# Designing an antibody Fv against an Oceanospirillaceae GST N-terminal domain-containing protein

A cysteine in a loop, just ahead of a helix that begins with proline and phenylalanine, marks this site on the target, a GST N-terminal domain-containing protein from Oceanospirillaceae. The binder is an antibody Fv, numbered sequentially along each chain. All structures here are computed, and every statement about binding is a prediction drawn from them, not a measurement.

Target: MKYALYYYDSCPFCQRVLRVLPNVNVPVEKRNVAQHAHFRNEQYAATHRTTVPCLLIEDGDQQQWMFESADIIRYLQTL

Starting design: VH: QITLKESGPTLVKPTQTLTLTCTVSGFSLTKYNVHWIRQPPGKALEWLGVIYAEGFLDYNAAFMSRLTITKDNSKNQVVLTMNNMDPVDTATYYCARSDYLTFSFDYWGQGTLVTVSS VL: DIQMTQSPSSLSASVGDRVTITCKASQDVEELVAWYQQKPGKAPKLLIYDATNRATGVPDRFSGSGYGTDFTFTISSLQPEDIATYFCQQTGTYPTTFGQGTKLEIK

Structure prediction before any mutation:
Amino acid sequence: MKYALYYYDSCPFCQRVLRVLPNVNVPVEKRNVAQHAHFRNEQYAATHRTTVPCLLIEDGDQQQWMFESADIIRYLQTL
Amino acid sequence: QITLKESGPTLVKPTQTLTLTCTVSGFSLTKYNVHWIRQPPGKALEWLGVIYAEGFLDYNAAFMSRLTITKDNSKNQVVLTMNNMDPVDTATYYCARSDYLTFSFDYWGQGTLVTVSS
Amino acid sequence: DIQMTQSPSSLSASVGDRVTITCKASQDVEELVAWYQQKPGKAPKLLIYDATNRATGVPDRFSGSGYGTDFTFTISSLQPEDIATYFCQQTGTYPTTFGQGTKLEIK
């Protein structure tokens, strides 16, 4: 299982997720879409959405894209 | 002193496009988020959307197909464009700043009443 | 969308009274509720954010509490200048949504 968070700094919902990351027991890659445009492009290509925060969950060849900061936090806290 | 002020037409006809400008002072658009919110007469406030410090956008899905928000950081201006206006869009339109950690609106413009009628 | 249901819709009280207004969210929003005061013809003014925190310059007679779905806003001793409509807002999810308001009048 690999995890990546799509975010930017001025988004308060993103900040809520970022605040819990230090206590999550698995590595979560931080993908700042304001600093690196290709992260925004790959999110859009996969989901047709550009909203953040967004958590990518990869299990081999399978991908799940999770939106909504509350859902993301709840999921990360189960790991 | 932090201020926001909405300007634009107060009367539009059905099907026309509304353009409102929010002029800000006392803070930088590169560091704070600016929102558009409206209040139909006698009804609850409705959030329309936000432009973030970085220039990204979120729109309320109910308005997304006819709504555009842009900004010019150097002019301290945030612009709302809303297509295909209808009498139900009659409301007082506000711009507001959010606290950088919350979606709460700590400073508001005075608002501008936009009437949509023939 | 999360619906915010406010009660009562209107309220009449005397100067010095304790006033309580409630908001119920249709889904769990944790502590992510704000409260606003809006006087006739004016923009809303932020009073409380994150359920319990007073905004800068807000008198301590204004307070808030709650977590999850049930939220309470209190004015501990009503003053003449507190005549206004009060709104709650959930800030926990998109779109951010507002209660329909409580109109507060003084007897």

Binder residues are marked heavy or light, and the rest belong to the target. Each step makes one mutation in the parent, the best design so far.

1. Heavy E54D shortens a CDR-H2 glutamate that lies against target Tyr8, Ser10 and Ala34 and hydrogen-bonds to Ser10 and the backbone of Asp9 and Ser10. By the model, the variant is less likely to bind. No reliable complex is predicted, but since the charge is unchanged, lost reach is a plausible cause.

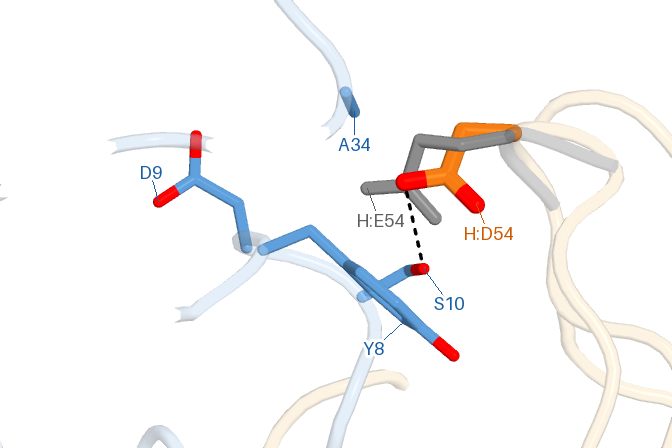
Heavy E54D is shown with the old side chain in gray, the new in orange, and target Tyr8, Asp9, Ser10 and Ala34 in blue. Dashes in these pictures mark polar contacts in a single prediction; the text goes by what most predictions agree on, which may be fewer bonds.

2. Heavy Y100L replaces a CDR-H3 tyrosine that only grazes target Ser10 and Pro12. Predicted binding becomes less likely, so the parent stays. The model cannot place this variant with confidence, and the tyrosine's faint contacts do not explain why.

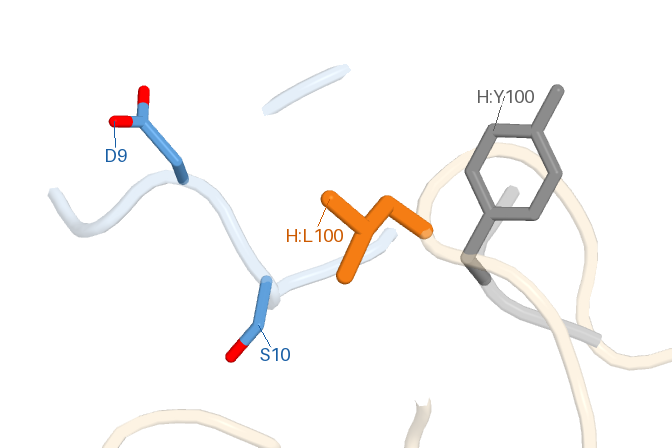
Heavy Y100L is shown beside target Asp9 and Ser10.

3. Heavy E54S puts a small hydroxyl side chain in place of the glutamate bonded to target Asp9 and Ser10. The model rates it less likely to bind and settles on no dependable structure. Serine probably cannot span the distance to the loop.

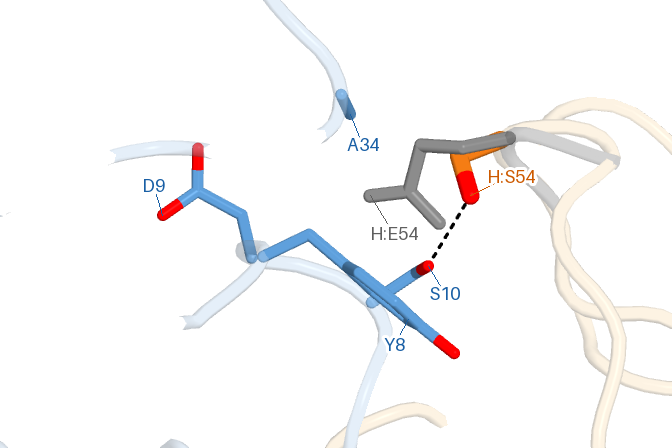
Heavy E54S appears with target Tyr8, Asp9, Ser10 and Ala34.

4. Light L32Y changes a CDR-L1 leucine resting against Arg16 on the target helix. This design is far more likely to bind, by the model, and becomes the parent. The tyrosine keeps the Arg16 contact and hydrogen-bonds to target Arg19, while the backbone of light Gly92 gains a bond to Arg16. A flat ring may support the arginine better than a branched side chain does.

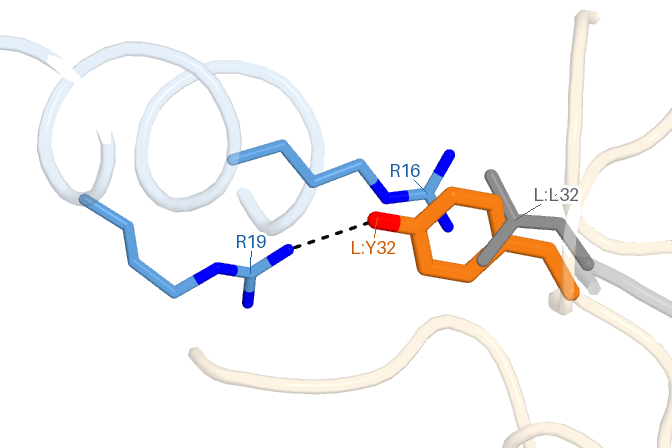
Light L32Y is drawn with target Arg16 and Arg19.

5. Heavy L101F exchanges a CDR-H3 leucine that just brushes target Pro12. The model finds binding more likely, and the mutation is carried forward. The phenylalanine lies against target Gln15, while heavy Tyr100 trades its contact with Gln15 for one with Asp9. The larger ring seems to help the loop cover more of the target.

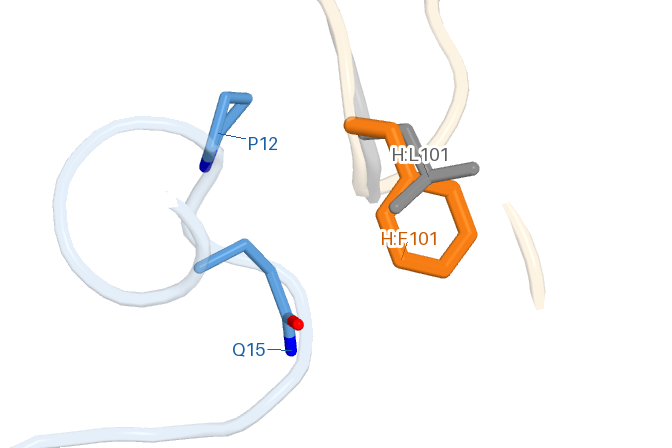
Heavy L101F is shown near target Pro12 and Gln15.

6. Light Y94L swaps the CDR-L3 tyrosine that leans on target Phe13. The result is predicted to be more likely to bind and is the new parent. Leucine meets the same phenylalanine, so the contacts leave the gain unexplained, though a smaller, wholly nonpolar side chain may fit more comfortably.

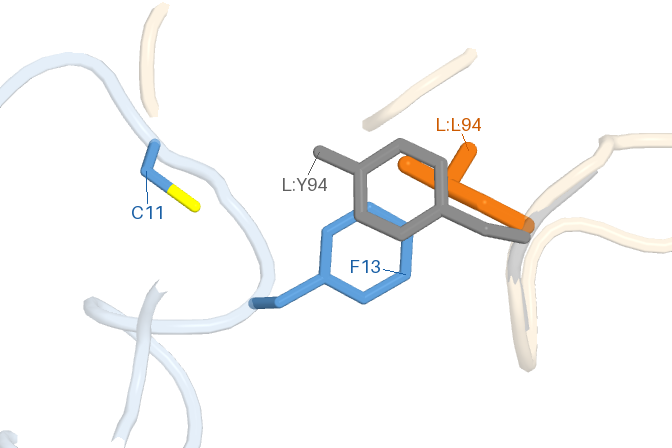
Light Y94L appears beside target Cys11 and Phe13.

7. Heavy T102W enlarges a CDR-H3 threonine that scarcely reaches target Pro12. Binding is less likely in the model, and the threonine stays. Tryptophan makes no more of Pro12 than threonine does, so its bulk may burden the loop without adding useful contact.

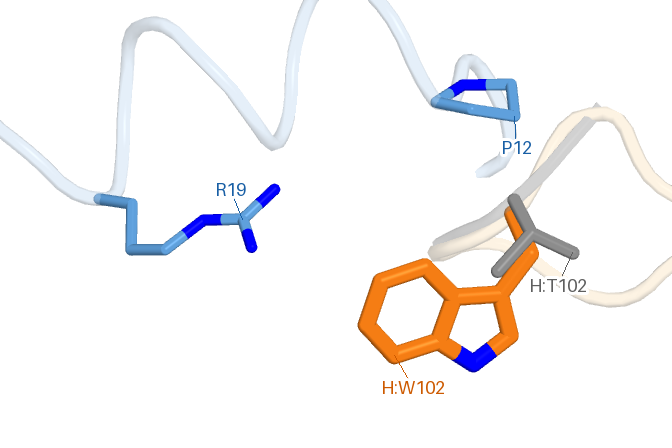
Heavy T102W is drawn with target Pro12 and Arg19.

8. Light Y32L returns leucine to the position where tyrosine contacts target Arg16 and bonds to Arg19. The model judges this less likely to bind than the parent. Leucine still touches Arg16, but the Arg19 bond goes, as does one between light Thr93 and target Glu68. The ring's apparent advantage thus persists in the current parent.

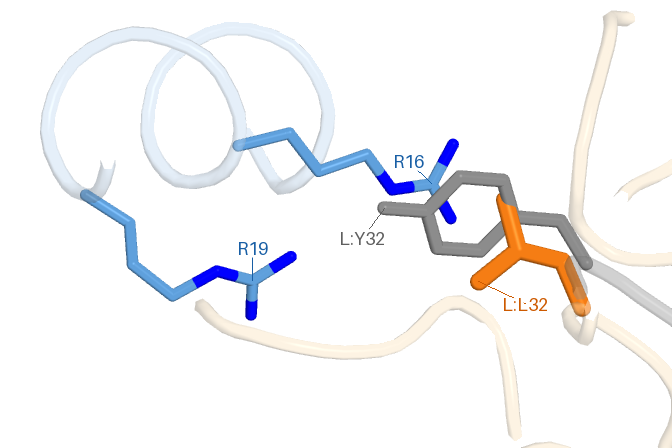
Light Y32L is shown with target Arg16 and Arg19.

9. Heavy F103D substitutes aspartate for the CDR-H3 phenylalanine covering target Pro12 and Phe13. The variant comes out less likely to bind in the prediction. Aspartate hardly meets either residue, and light Thr93 loses its bond to Glu68. A short, charged group is probably a poor partner for this nonpolar patch.

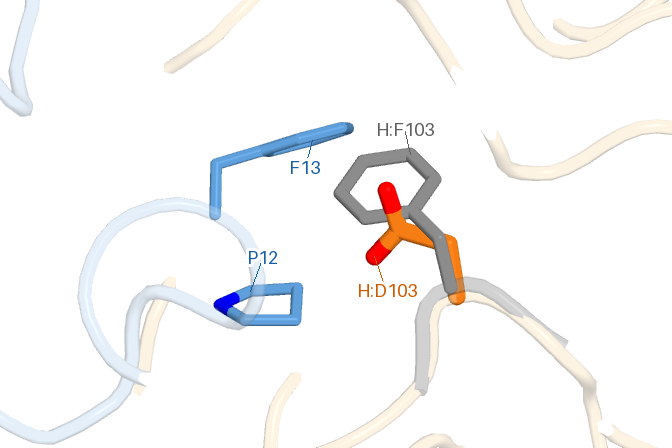
Heavy F103D appears next to target Pro12 and Phe13.

10. Heavy F56M alters a CDR-H2 phenylalanine nestled among target Tyr8, Val33, Ala34 and Arg40. By the model, binding is about as likely as before, and the parent is kept. Methionine reaches the same residues, suggesting that a long nonpolar side chain can stand in for the ring.

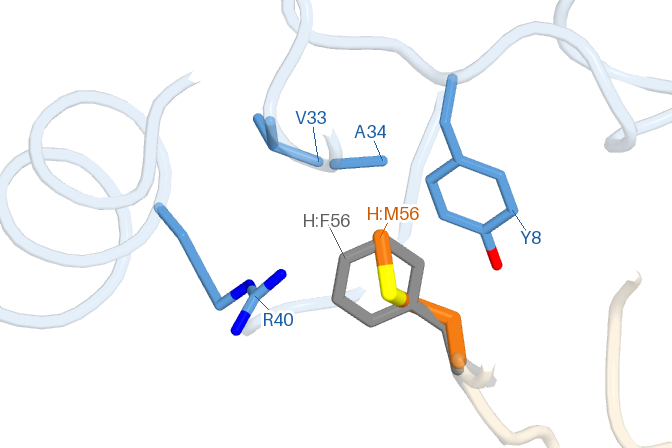
Heavy F56M is drawn among target Tyr8, Val33, Ala34 and Arg40.

11. Heavy Y100G removes a side chain that now rests on target Asp9 and Ser10. The predicted chance of binding is essentially unchanged, and the tyrosine is retained. Glycine only skims the target from Asp9 to Pro12 and at Gln15; heavy Tyr52 loses its Ser10 contact, and light Thr93 its Glu68 bond. The ring appears dispensable, so leucine's result in step 2 may reflect its branched shape or the different parent.

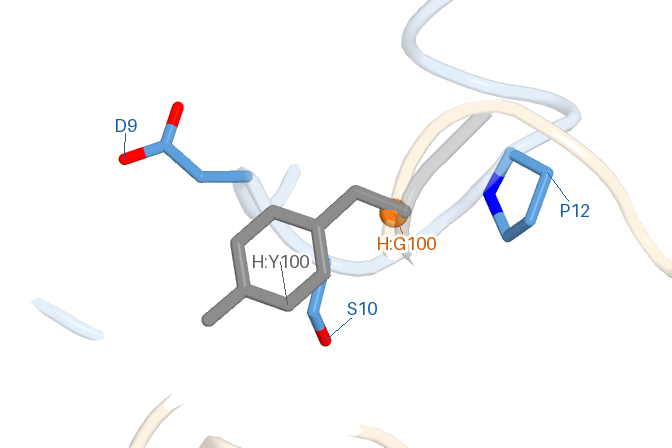
Heavy Y100G is shown near target Asp9, Ser10 and Pro12.

12. Light G92D adds an acidic side chain to a CDR-L3 glycine whose backbone bonds to target Arg16. The model makes this variant less likely to bind. The backbone bond survives, but neighboring light Thr93 lets go of Glu68. Aspartate may strain the loop or repel that glutamate; the lost bond alone is a weak explanation, since step 11 loses it at no evident cost.

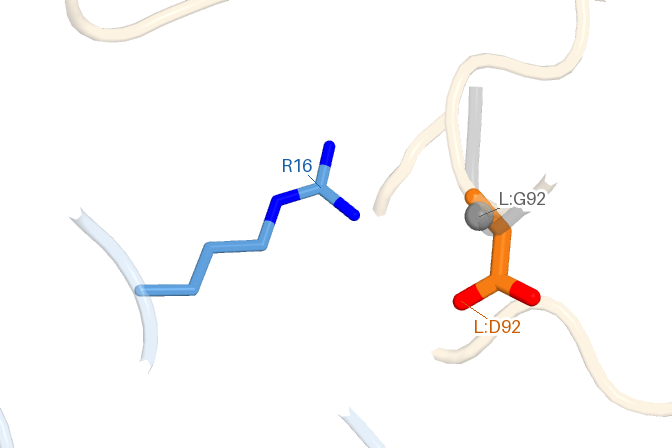
Light G92D appears beside target Arg16.

13. Light Y32F takes the hydroxyl off the tyrosine that lies on target Arg16 and bonds to Arg19. Variant and parent are about equally likely to bind, by the model, so the parent stands. Phenylalanine keeps the Arg16 contact without the Arg19 bond, which points to the ring as the main source of the gain in step 4.

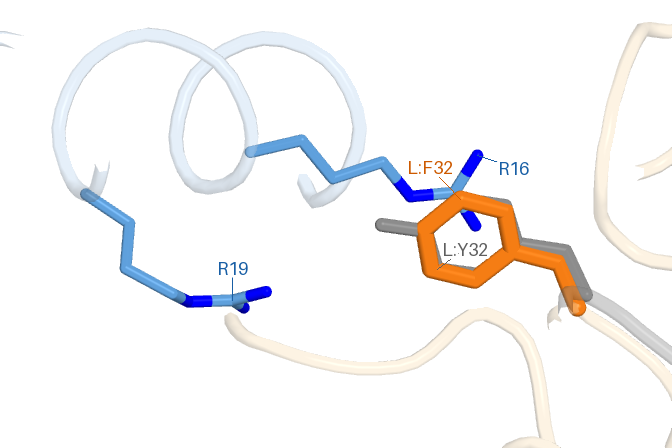
Light Y32F is drawn with target Arg16 and Arg19.

14. Heavy N33R replaces a CDR-H1 asparagine that hydrogen-bonds to the backbone of target Ser10. Binding becomes far less likely in the model, which offers no trustworthy arrangement of the complex. A long, charged arginine probably cannot fit where a compact amide approaches the backbone.

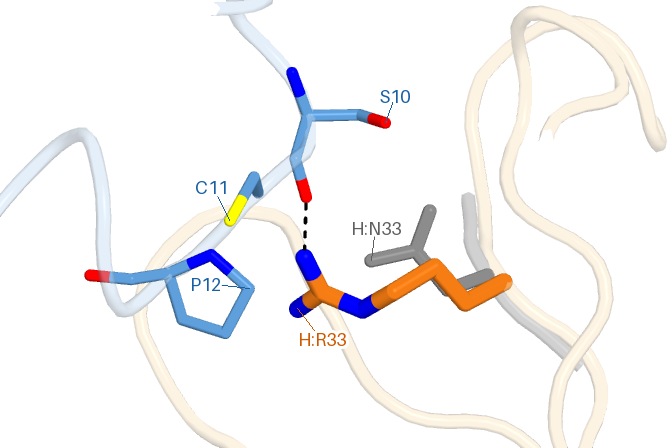
Heavy N33R is shown with target Ser10, Cys11 and Pro12.

15. Heavy E54T puts threonine in place of the glutamate, which bonds to the target loop while lying near the like charge of Asp9. The prediction is a design far less likely to bind. Its placement is uncertain, but a short, branched side chain presumably forfeits hydrogen bonds worth more than any relief from repulsion.

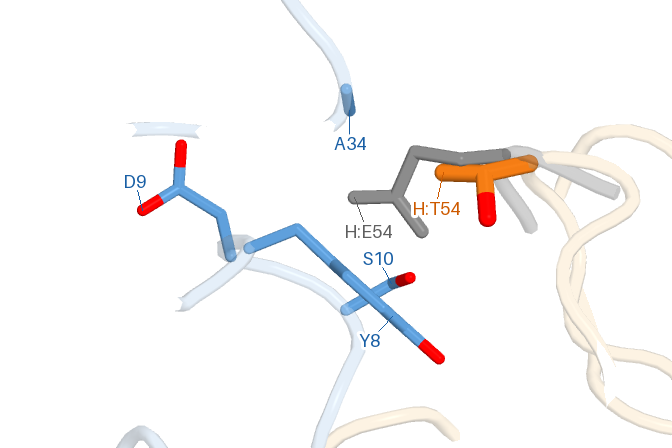
Heavy E54T appears with target Tyr8, Asp9, Ser10 and Ala34.

16. Heavy E54Q keeps the length of that glutamate, with its bonds to target Asp9 and Ser10 in question, and removes its charge. By the model, the variant is less likely to bind. Glutamine retains the Ser10 bonds and the Ala34 contact, but loses the Asp9 backbone bond and the packing against Tyr8 and Ser10. The loop seems to prefer a carboxylate, whose oxygens can both accept bonds from backbone NH groups.

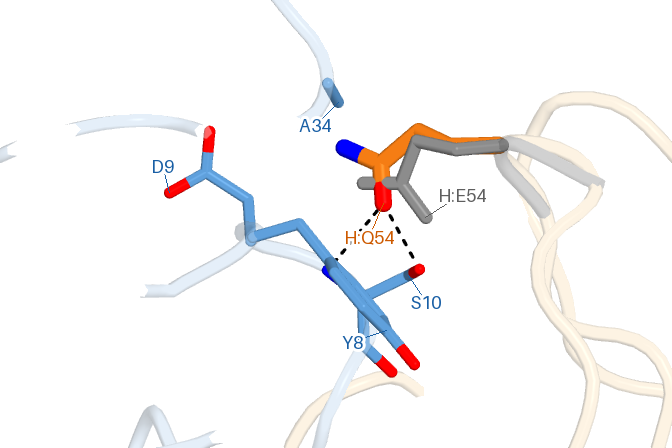
Heavy E54Q is drawn beside target Tyr8, Asp9, Ser10 and Ala34.

17. Heavy Y52I changes a CDR-H2 tyrosine lying across target Tyr8, Ser10 and Cys11. The model considers binding far less likely and cannot position the variant reliably. Isoleucine is hydrophobic, but it probably lacks the broad face needed to cover the cysteine loop.

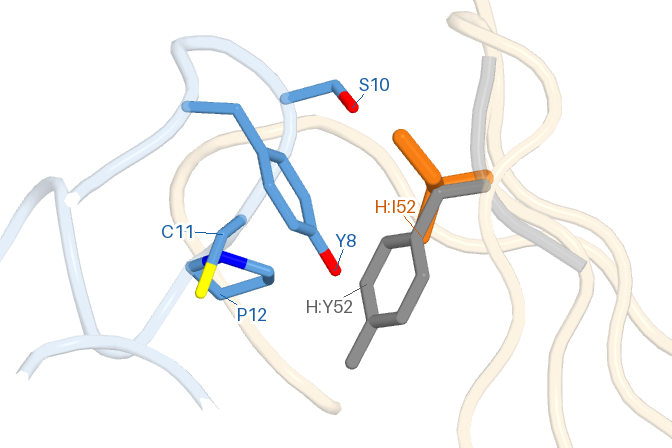
Heavy Y52I is shown near target Tyr8, Ser10, Cys11 and Pro12.

18. Heavy F56L places leucine where phenylalanine meets target Tyr8, Val33, Ala34 and Arg40. This leaves the design less likely to bind, by the model, and the parent is kept. Leucine touches Tyr8 and Ala34 but misses Val33 and Arg40. Set beside methionine in step 10, it suggests that reach matters more here than aromaticity.

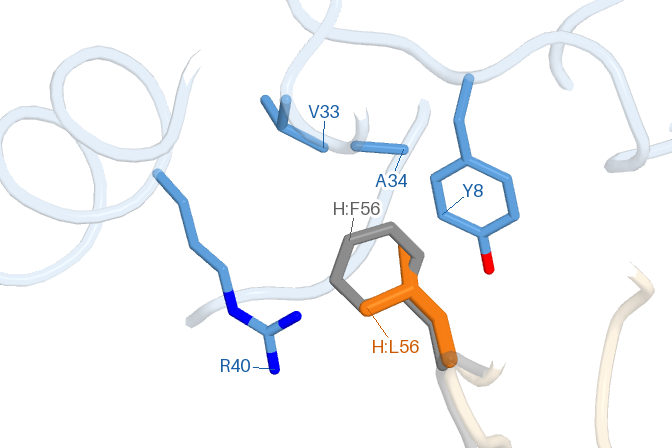
Heavy F56L appears among target Tyr8, Val33, Ala34 and Arg40.

The best design is the parent formed in step 6, carrying light L32Y, heavy L101F and light Y94L. It is predicted to be far more likely to bind than the start, and its interface is modelled with confidence.

Final design: VH: QITLKESGPTLVKPTQTLTLTCTVSGFSLTKYNVHWIRQPPGKALEWLGVIYAEGFLDYNAAFMSRLTITKDNSKNQVVLTMNNMDPVDTATYYCARSDYFTFSFDYWGQGTLVTVSS VL: DIQMTQSPSSLSASVGDRVTITCKASQDVEEYVAWYQQKPGKAPKLLIYDATNRATGVPDRFSGSGYGTDFTFTISSLQPEDIATYFCQQTGTLPTTFGQGTKLEIK

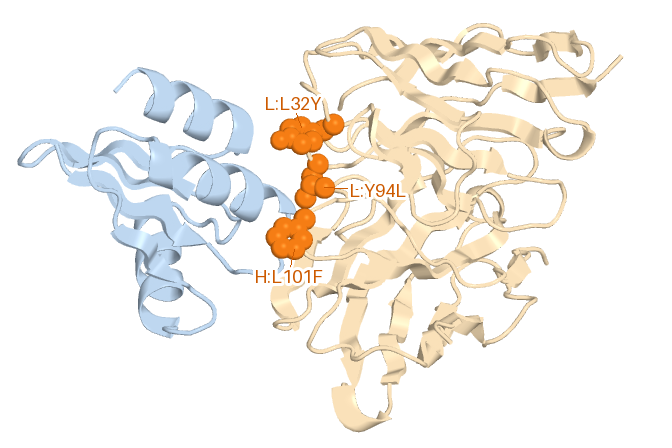
The final complex shows the target in pale blue, the binder in pale orange, and side chains that differ from the start as orange spheres.

At the target's cysteine loop, the predictions favor a compact amide at heavy Asn33, a broad ring at heavy Tyr52, and both the length and the carboxylate of heavy Glu54. Heavy position 56 needs a nonpolar side chain that reaches target Val33 and Arg40, as phenylalanine and methionine do.

Along the helix, they favor heavy Phe101 against Gln15, heavy Phe103 over Pro12 and Phe13, and light Leu94 against Phe13. Target Arg16 is best met by tyrosine or phenylalanine at light position 32, alongside backbone bonds from light Thr91 and Gly92.

The predictions argue against shortening or neutralizing heavy Glu54, adding arginine at heavy 33 or tryptophan at heavy 102, and placing aspartate at heavy 103 or light 92. Branched aliphatic side chains are also poor substitutes for the rings at heavy 52, 56 and 100 and light 32, although heavy 100 tolerates glycine.